Designing a nanobody against phasin

The target is a phasin protein, or possibly one domain of it: MALDLTHTASIFKTDILSAVKNVTSKDLPAAAGFAQSQLQSLAQQSALVAGMIEANAFTPAEQIFYLDGLEQMAKGFAQTVIQVIEIEIEKLINAVVSAIYDAINSVAGVALVAPRVTA

The starting nanobody, numbered sequentially rather than by an antibody scheme, is: QVQLVESGGGLVQAGGSLRLSCAASGRTLDDYAIGWFRQAQGKEREFVATIVWYDGSTYYTNSVKGRFTISRDDATNTVYLQMNSLKPEDTAIYYCAALEITYPGARVDAETMDYWGQGTQVTVSS

A model of the two together, with the target as the first chain:
């Protein structure tokens, strides 16, 4: 079944924000405009990657490449978030990456093993 | 050379519980995801649940979330599947399987697993 990318991106955005709140006890401020822009980009790319995985469209090497790209975007987002929310960056990166993998697994109906991330 | 031996299957009434065991041997399990698949008569083998040894993280297919719990015992190299609120549609041969994790995003499905047990029958009656 083809994924609705707009809806799927909203799921990723919600899940990533929930992960940030769970690990920091704080909401990402709406006024944190760059972090909000990074979040939107990460959610949209995550939805695209999830759709490609659901469609079994990646070779193993392509899947590794694009999942690594999501991890790098998550690291960049985390770097911006720690400027406005106090938290150890490694804890935040792992929370965000885990949320992305959980959402991919749920929406694509697969079981991908999330990486251990160190800053 | 990972060897997997399942046990704990049987006949149970709907709403009941069973616990499956999978004893693993032959190698250190730190880099493995070990889990359960099931195959109902006339159907393809499907993913049920897995646990990653090194950090204990767990993954479940949607139809068993909230009812099944996977766990491990490091001392005995054994993986358990606690199955609660069983339904007739859970009737299947349950297989233990292991996958060596060599890259991020390793996919756990029937086509990727490196080692398989012989299976144990679970039958849920009405």
């Amino acid at each position: 079944m083809a994924l609705d990318l707009t809806h799927t991106a909203s799921i990723f955005k919600t899940d990533i924000l929930s992960a940030v709140k769970n690990v920091t006890s704080k909401d990402l401020p709406a006024a944190a405009g760059f972090a909000q822009s990074q979040l939107q980009s990460l959610a949209q790319q995550s939805a695209l990657v999830a759709g490609m995985i659901e469609a079994n469209a990646f070779t193993p090497a392509e899947q590794i490449f694009y999942l690594d790209g999501l991890e790098q975007m998550a690291k960049g987002f985390a770097q911006t978030v720690i400027q406005v929310i106090e938290i150890e960056i490694e804890k935040l990166i792992n929370a965000v990456v885990s949320a992305i993998y959980d959402a991919i697994n749920s929406v694509a109906g697969v079981a991908l093993v999330a990486p251990r991330v160190t800053a | 050379q990972v060897q997997l031996v399942e046990s704990g299957g049987g006949l149970v009434q709907a709403g009941g519980s069973l616990r499956l065991s999978c004893a693993a041997s032959g190698r250190t399990l730190d880099d493995y995801a070990i889990g359960w698949f099931r195959q109902a008569q006339g159907k393809e083998r499907e993913f049920v649940a897995t646990i990653v040894w090194y950090d204990g993280s767990t993954y479940y297919t949607n139809s068993v979330k909230g009812r099944f719990t996977i766990s491990r015992d490091d001392a005995t190299n054994t993986v358990y599947l606690q199955m609660n609120s069983l339904k007739p549609e859970d009737t299947a041969i349950y297989y233990c399987a292991a996958l060596e994790i060599t890259y991020p995003g390793a996919r756990v499905d029937a086509e990727t697993m490196d080692y398989w047990g012989q299976g144990t029958q679970v039958t849920v009656s009405s």

All structures and outcomes here are computed predictions, and none has been tested by experiment.

1. The binder's Tyr54 (CDR2) rests against the target's Arg116, and its Tyr103 (CDR3) against the target's Ile64. What happens with Y54W and Y103L together? The modelled interaction gets much weaker, so the starting design remains the parent sequence, the best so far. Trp54 adds contact with the target's Pro115, but Leu103 only grazes Ile64, and the binder's Gly105 loses a backbone hydrogen bond to the target's Gln63. Leucine may lack the reach, though either replacement could be responsible.

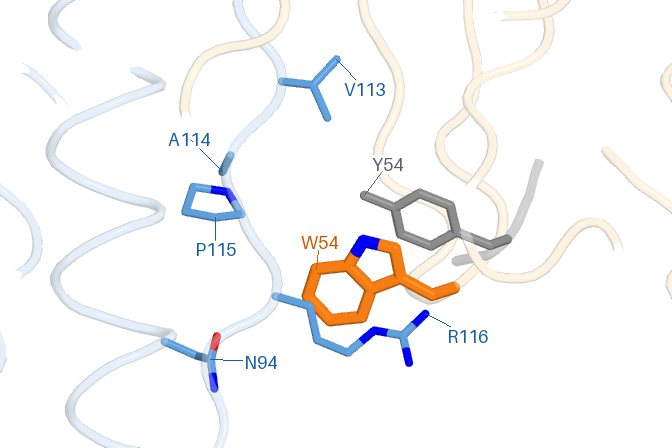
Y54W near the target's Pro115 and Arg116, with the old side chain gray, the new one orange and target residues blue. Dashes in these pictures mark polar contacts in a single prediction; the description keeps to bonds found in a majority of the models.

2. In CDR3, Ala106 forms a backbone-to-backbone hydrogen bond with the target's Val113. How does A106I fare? It strengthens the modelled interaction, and this mutant becomes the parent sequence. Ile106 keeps the bond and also lies against Val113, probably burying nonpolar surface that alanine's methyl group leaves uncovered.

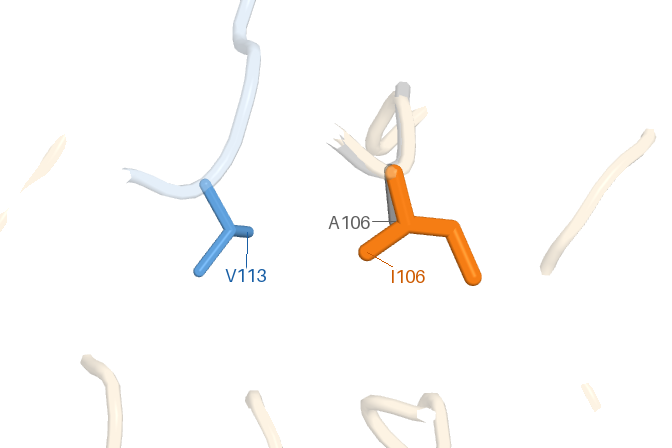
A106I beside the target's Val113.

3. Further along CDR3, Val108 pairs its backbone with the target's Ala111. What does V108R do? The modelled interaction is far weaker, and the replacement is dropped. The mutant has no reliably predicted placement, so its contacts cannot be read. A charge may be poorly suited to this nonpolar stretch of target loop.

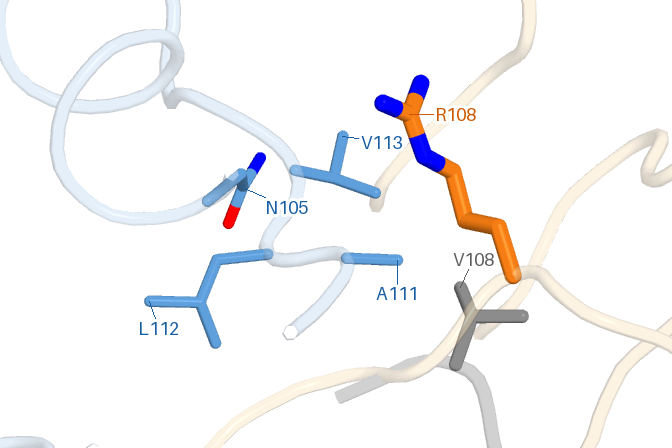
V108R with the target's Asn105, Ala111, Leu112 and Val113.

4. The binder's Ile106 holds the target's Val113 by backbone and side chain, while its Val108 bonds to the target's Ala111. What follows from I106M with V108A? A large loss of modelled strength leaves the parent sequence unchanged. Again the predicted arrangement is too uncertain to interpret. Both replacements remove branched side chains that may steady the backbone pairing.

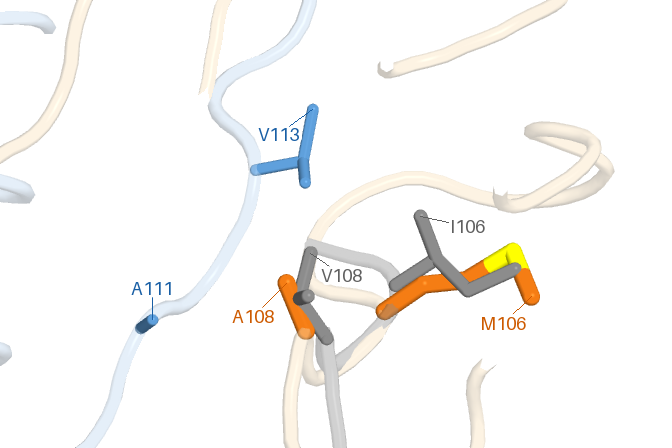
I106M and V108A with the target's Ala111 and Val113.

5. Tyr59 in CDR2 touches the target's Val113 and hydrogen-bonds to the backbone of its Ala114. Arg107 in CDR3 bonds to the target's Gln63 and touches its Val110 and Leu112. How do Y59H and R107H compare? The modelled interaction gets weaker, and neither is kept. His107 preserves arginine's contacts, whereas His59 trades tyrosine's for a hydrogen bond to the target's Asn105. That suggests position 59 is the cause, although the binder's Tyr54 picks up a bond to Ala114.

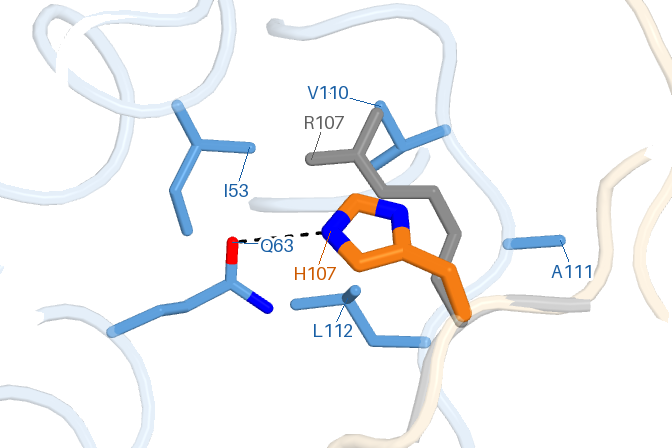
R107H with the target's Gln63, Val110 and Leu112.

6. Ser57 in CDR2 has no lasting contact with the target, and Val108 has its backbone bond to the target's Ala111. What comes of S57K and V108M? The modelled interaction gets stronger, and both enter the parent sequence. On the target, Lys57 forms a salt bridge with Asp102, hydrogen-bonds to Ser98 and touches Ala114, while Met108 keeps the backbone bond and covers Ala111 and Val113. The binder's framework Asn62 gains a bond to the backbone of the target's Ser106, and its Gly105 loses the one to Gln63. Charge pairing and nonpolar burial may both help, but their shares are unknown.

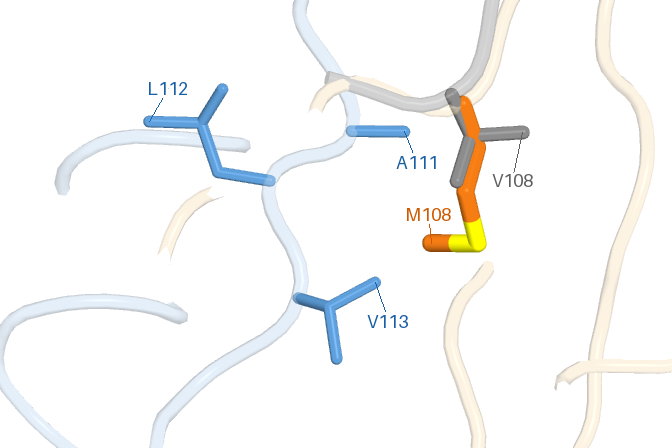
V108M with the target's Ala111, Leu112 and Val113.

7. The binder's Tyr103 and Pro104 lie against the target's Ile64 and Pro115, respectively. Where do Y103M and P104T lead? The modelled interaction weakens sharply, and the mutant is set aside. Both contacts survive, Thr104 also reaches the target's Ala114, and new hydrogen bonds appear elsewhere. However, the binder's Lys57 loses touch with Ala114, and its Ile106 side chain with the target's Val113. Removing the two rings may alter the shape of CDR3.

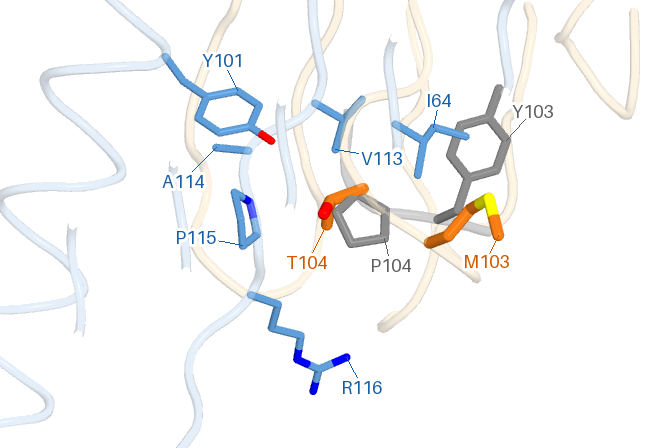
Y103M and P104T near the target's Ile64, Ala114 and Pro115.

8. The binder's Arg107 now touches the target's Val110 and Leu112, while its Asp109 makes no consistent contact. What is the effect of R107N with D109T? Modelled binding strengthens, and both are carried forward. Asn107 still touches Leu112 and adds a hydrogen bond to the backbone of the target's Ala111, which its short amide seems well placed to reach. Thr109 makes no consistent contact either, but an indirect contribution cannot be excluded.

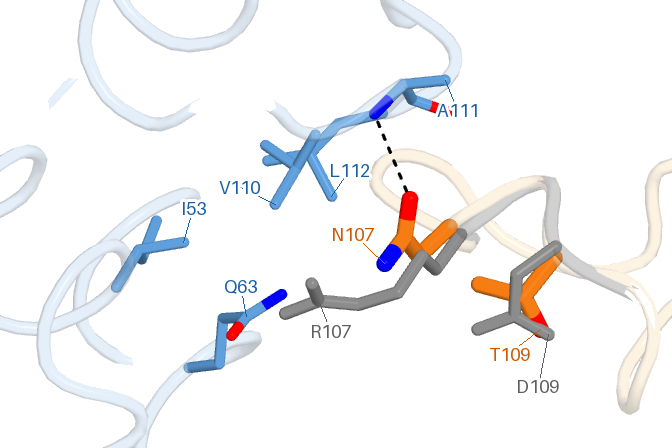
R107N and D109T near the target's Val110, Ala111 and Leu112.

9. The binder's Tyr59 still touches the target's Val113 and bonds to its Ala114 backbone. What if Y59F removes just the hydroxyl? The modelled interaction becomes much weaker, so tyrosine stays. Phe59 only brushes the target's Asn105, Leu112 and Val113, and the binder's Phe47, Lys57 and Asn62 each lose a contact. The hydroxyl probably anchors the ring and helps seat this face of the nanobody.

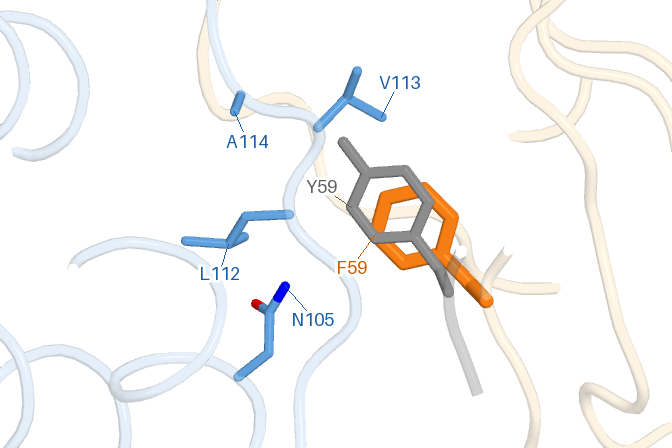
Y59F with the target's Asn105, Leu112, Val113 and Ala114.

10. How does Y59W, a larger ring, compare with the binder's Tyr59 against the target's Val113 and Ala114? It gives a weaker modelled interaction and is not retained. Trp59 lies instead against the target's Asp102, Asn105, Ser106 and Ala111, and the binder's Lys57 and Asn62 each lose a contact. The wider contact apparently does not make up for the missing bond to Ala114.

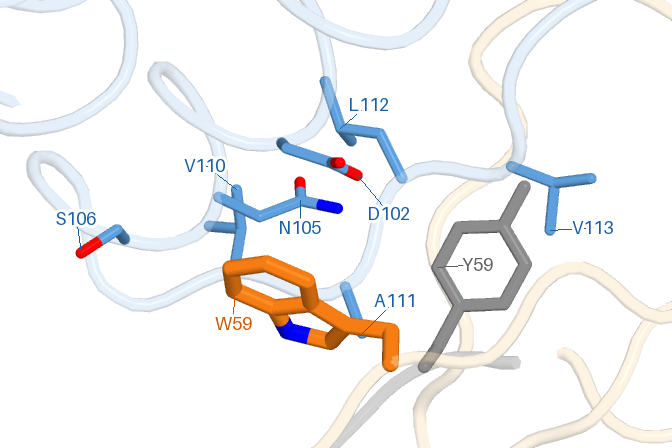
Y59W with the target's Asp102, Asn105, Ser106 and Ala111.

11. With the binder's Tyr103 on the target's Ile64 and its Pro104 on the target's Pro115, what do Y103D and P104F bring? Modelled strength falls steeply, and the parent sequence stands. Phe104 takes over Ile64, leaving Asp103 in faint contact with the target's Glu71, Pro115 and Arg116. The binder's Gly105 loses its backbone bond to the target's Val113, and Lys57 and Asn62 lose contacts too. The loop seems to shift, disturbing its backbone pairing.

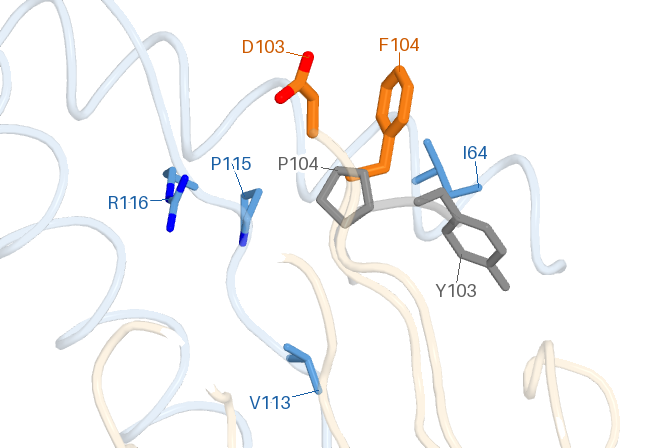
Y103D and P104F with the target's Ile64, Val113, Pro115 and Arg116.

12. What happens when Y59Q puts a flexible amide where the binder's Tyr59 meets the target's Val113 and Ala114? The modelled interaction weakens, and tyrosine is kept. Gln59 hydrogen-bonds to the target's Asn105 and Leu112 backbone, but loses both original contacts, and the binder's Ile106 side chain comes off Val113. Where a hydrogen bond lands seems to matter more than simply having one.

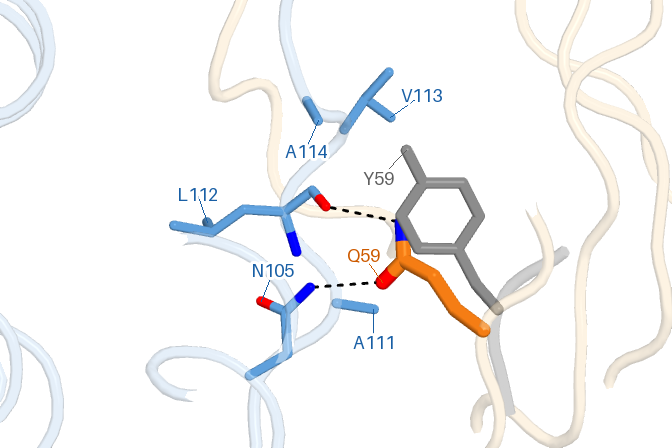
Y59Q with the target's Asn105, Leu112, Val113 and Ala114.

13. The binder's Ile106 and Met108 pair with the backbone of the target's Val113 and Ala111 and cover their side chains. How does I106T with M108I turn out? This mutant has a far weaker modelled interaction and is discarded. Both backbone bonds remain, and Ile108 matches methionine's contacts, but Thr106 no longer covers Val113. The binder's Lys57 and Asn62 also lose contacts. The smaller, polar threonine is a plausible cause, though it is not tested alone.

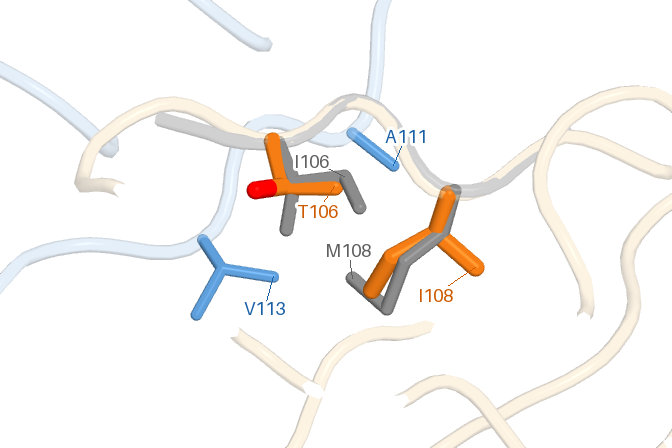
I106T and M108I with the target's Ala111 and Val113.

14. The binder's Pro104 sits against the target's Pro115. What does P104M do by itself? The modelled interaction gets much weaker, so proline remains. Met104 still touches Pro115, and the contacts do not explain the loss. Proline's constrained backbone may hold CDR3 in shape, which would fit the threonine and phenylalanine mutants too.

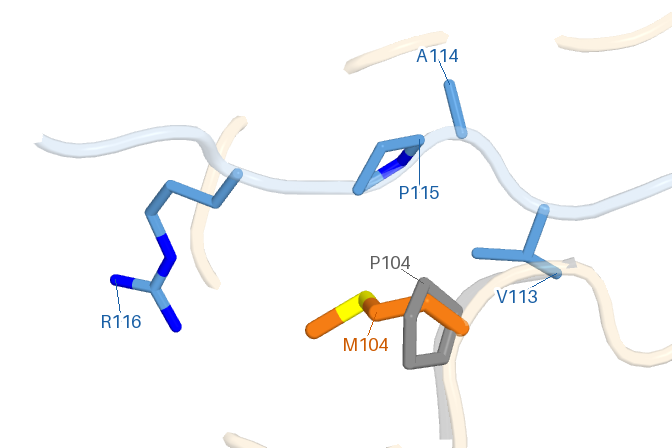
P104M beside the target's Ala114, Pro115 and Arg116.

15. The binder's Tyr59 holds the target's Val113 and Ala114, and its Gly105 pairs with the Val113 backbone. What results from Y59S and G105R? Modelled binding is far weaker, and neither replacement is adopted. Arg105 keeps the pairing and, on the target, forms salt bridges with Asp68 and Glu71, bonds through its backbone to Gln63, and touches Ile64, Leu67 and Tyr101. Yet Ser59 makes only faint contacts, and the binder's Lys57, Tyr103 and Ile106 each lose one. Arginine may crowd its neighbours, or losing tyrosine may account for the result.

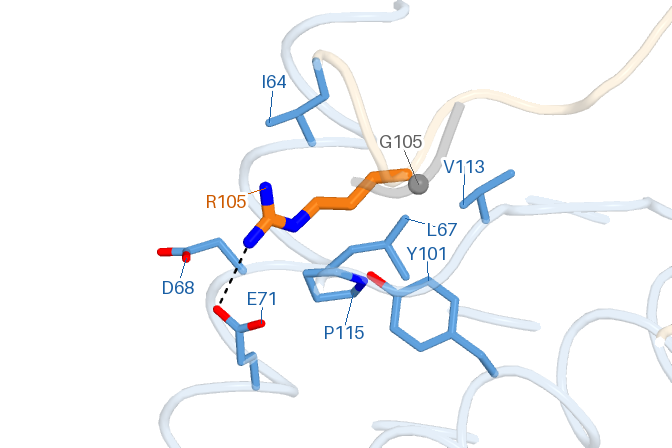
G105R among the target's Ile64, Leu67, Asp68, Glu71 and Tyr101.

16. The binder's Tyr103 touches the target's Ile64, while its Asn107 bonds to the target's Ala111 backbone and touches Leu112. What about Y103F with N107T? The modelled interaction is much weaker, leaving the parent sequence as it is. Phe103 still meets Ile64, but Thr107 loses the hydrogen bond and only skims the target, and the binder's Lys57 leaves the target's Ala114. The missing amide may explain this, though tyrosine's hydroxyl could matter as well.

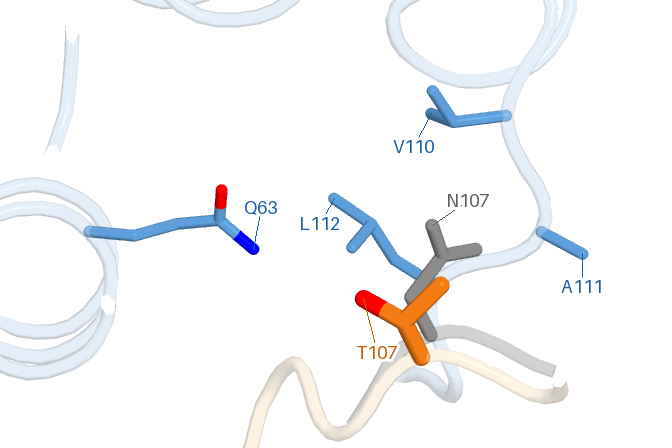
N107T with the target's Gln63, Ala111 and Leu112.

The best design is mutant 8, which carries S57K, A106I, R107N, V108M and D109T. Its interface is confidently predicted, and its modelled interaction is far stronger than at the start: QVQLVESGGGLVQAGGSLRLSCAASGRTLDDYAIGWFRQAQGKEREFVATIVWYDGKTYYTNSVKGRFTISRDDATNTVYLQMNSLKPEDTAIYYCAALEITYPGINMTAETMDYWGQGTQVTVSS

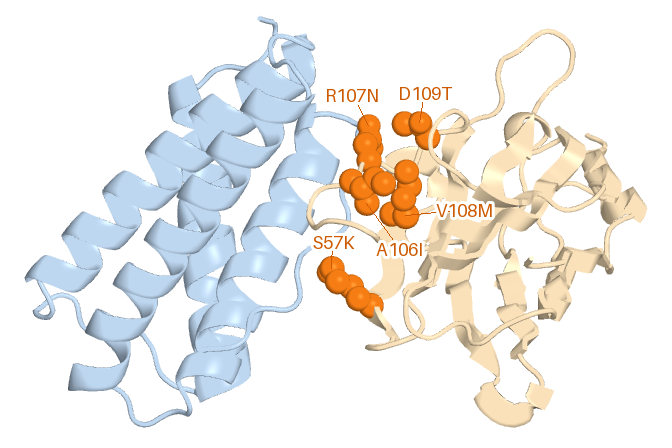
The whole final complex, with the target pale blue, the binder pale orange and side chains that differ from the start as orange spheres.

The predictions favor a binder that pairs its CDR3 backbone with the target's loop at Ala111 and Val113, using positions 105, 106 and 108. They favor sizeable nonpolar side chains over that loop, Ile106 and Met108, with a short amide at 107 bonding to its backbone. In CDR2, they favor Tyr59 for its bond to the target's Ala114, and Lys57 opposite the target's Asp102. Tyr103 and Pro104 appear best left against the target's Ile64 and Pro115.

The clearest changes to avoid are replacing the binder's Tyr59 or Pro104 and putting arginine at 108. Threonine at 106 or 107, arginine at 105 and replacements of Tyr103 also look unfavorable, but appear only in combinations. New contacts tend not to improve predicted binding when they come at the expense of the hold on the target's loop.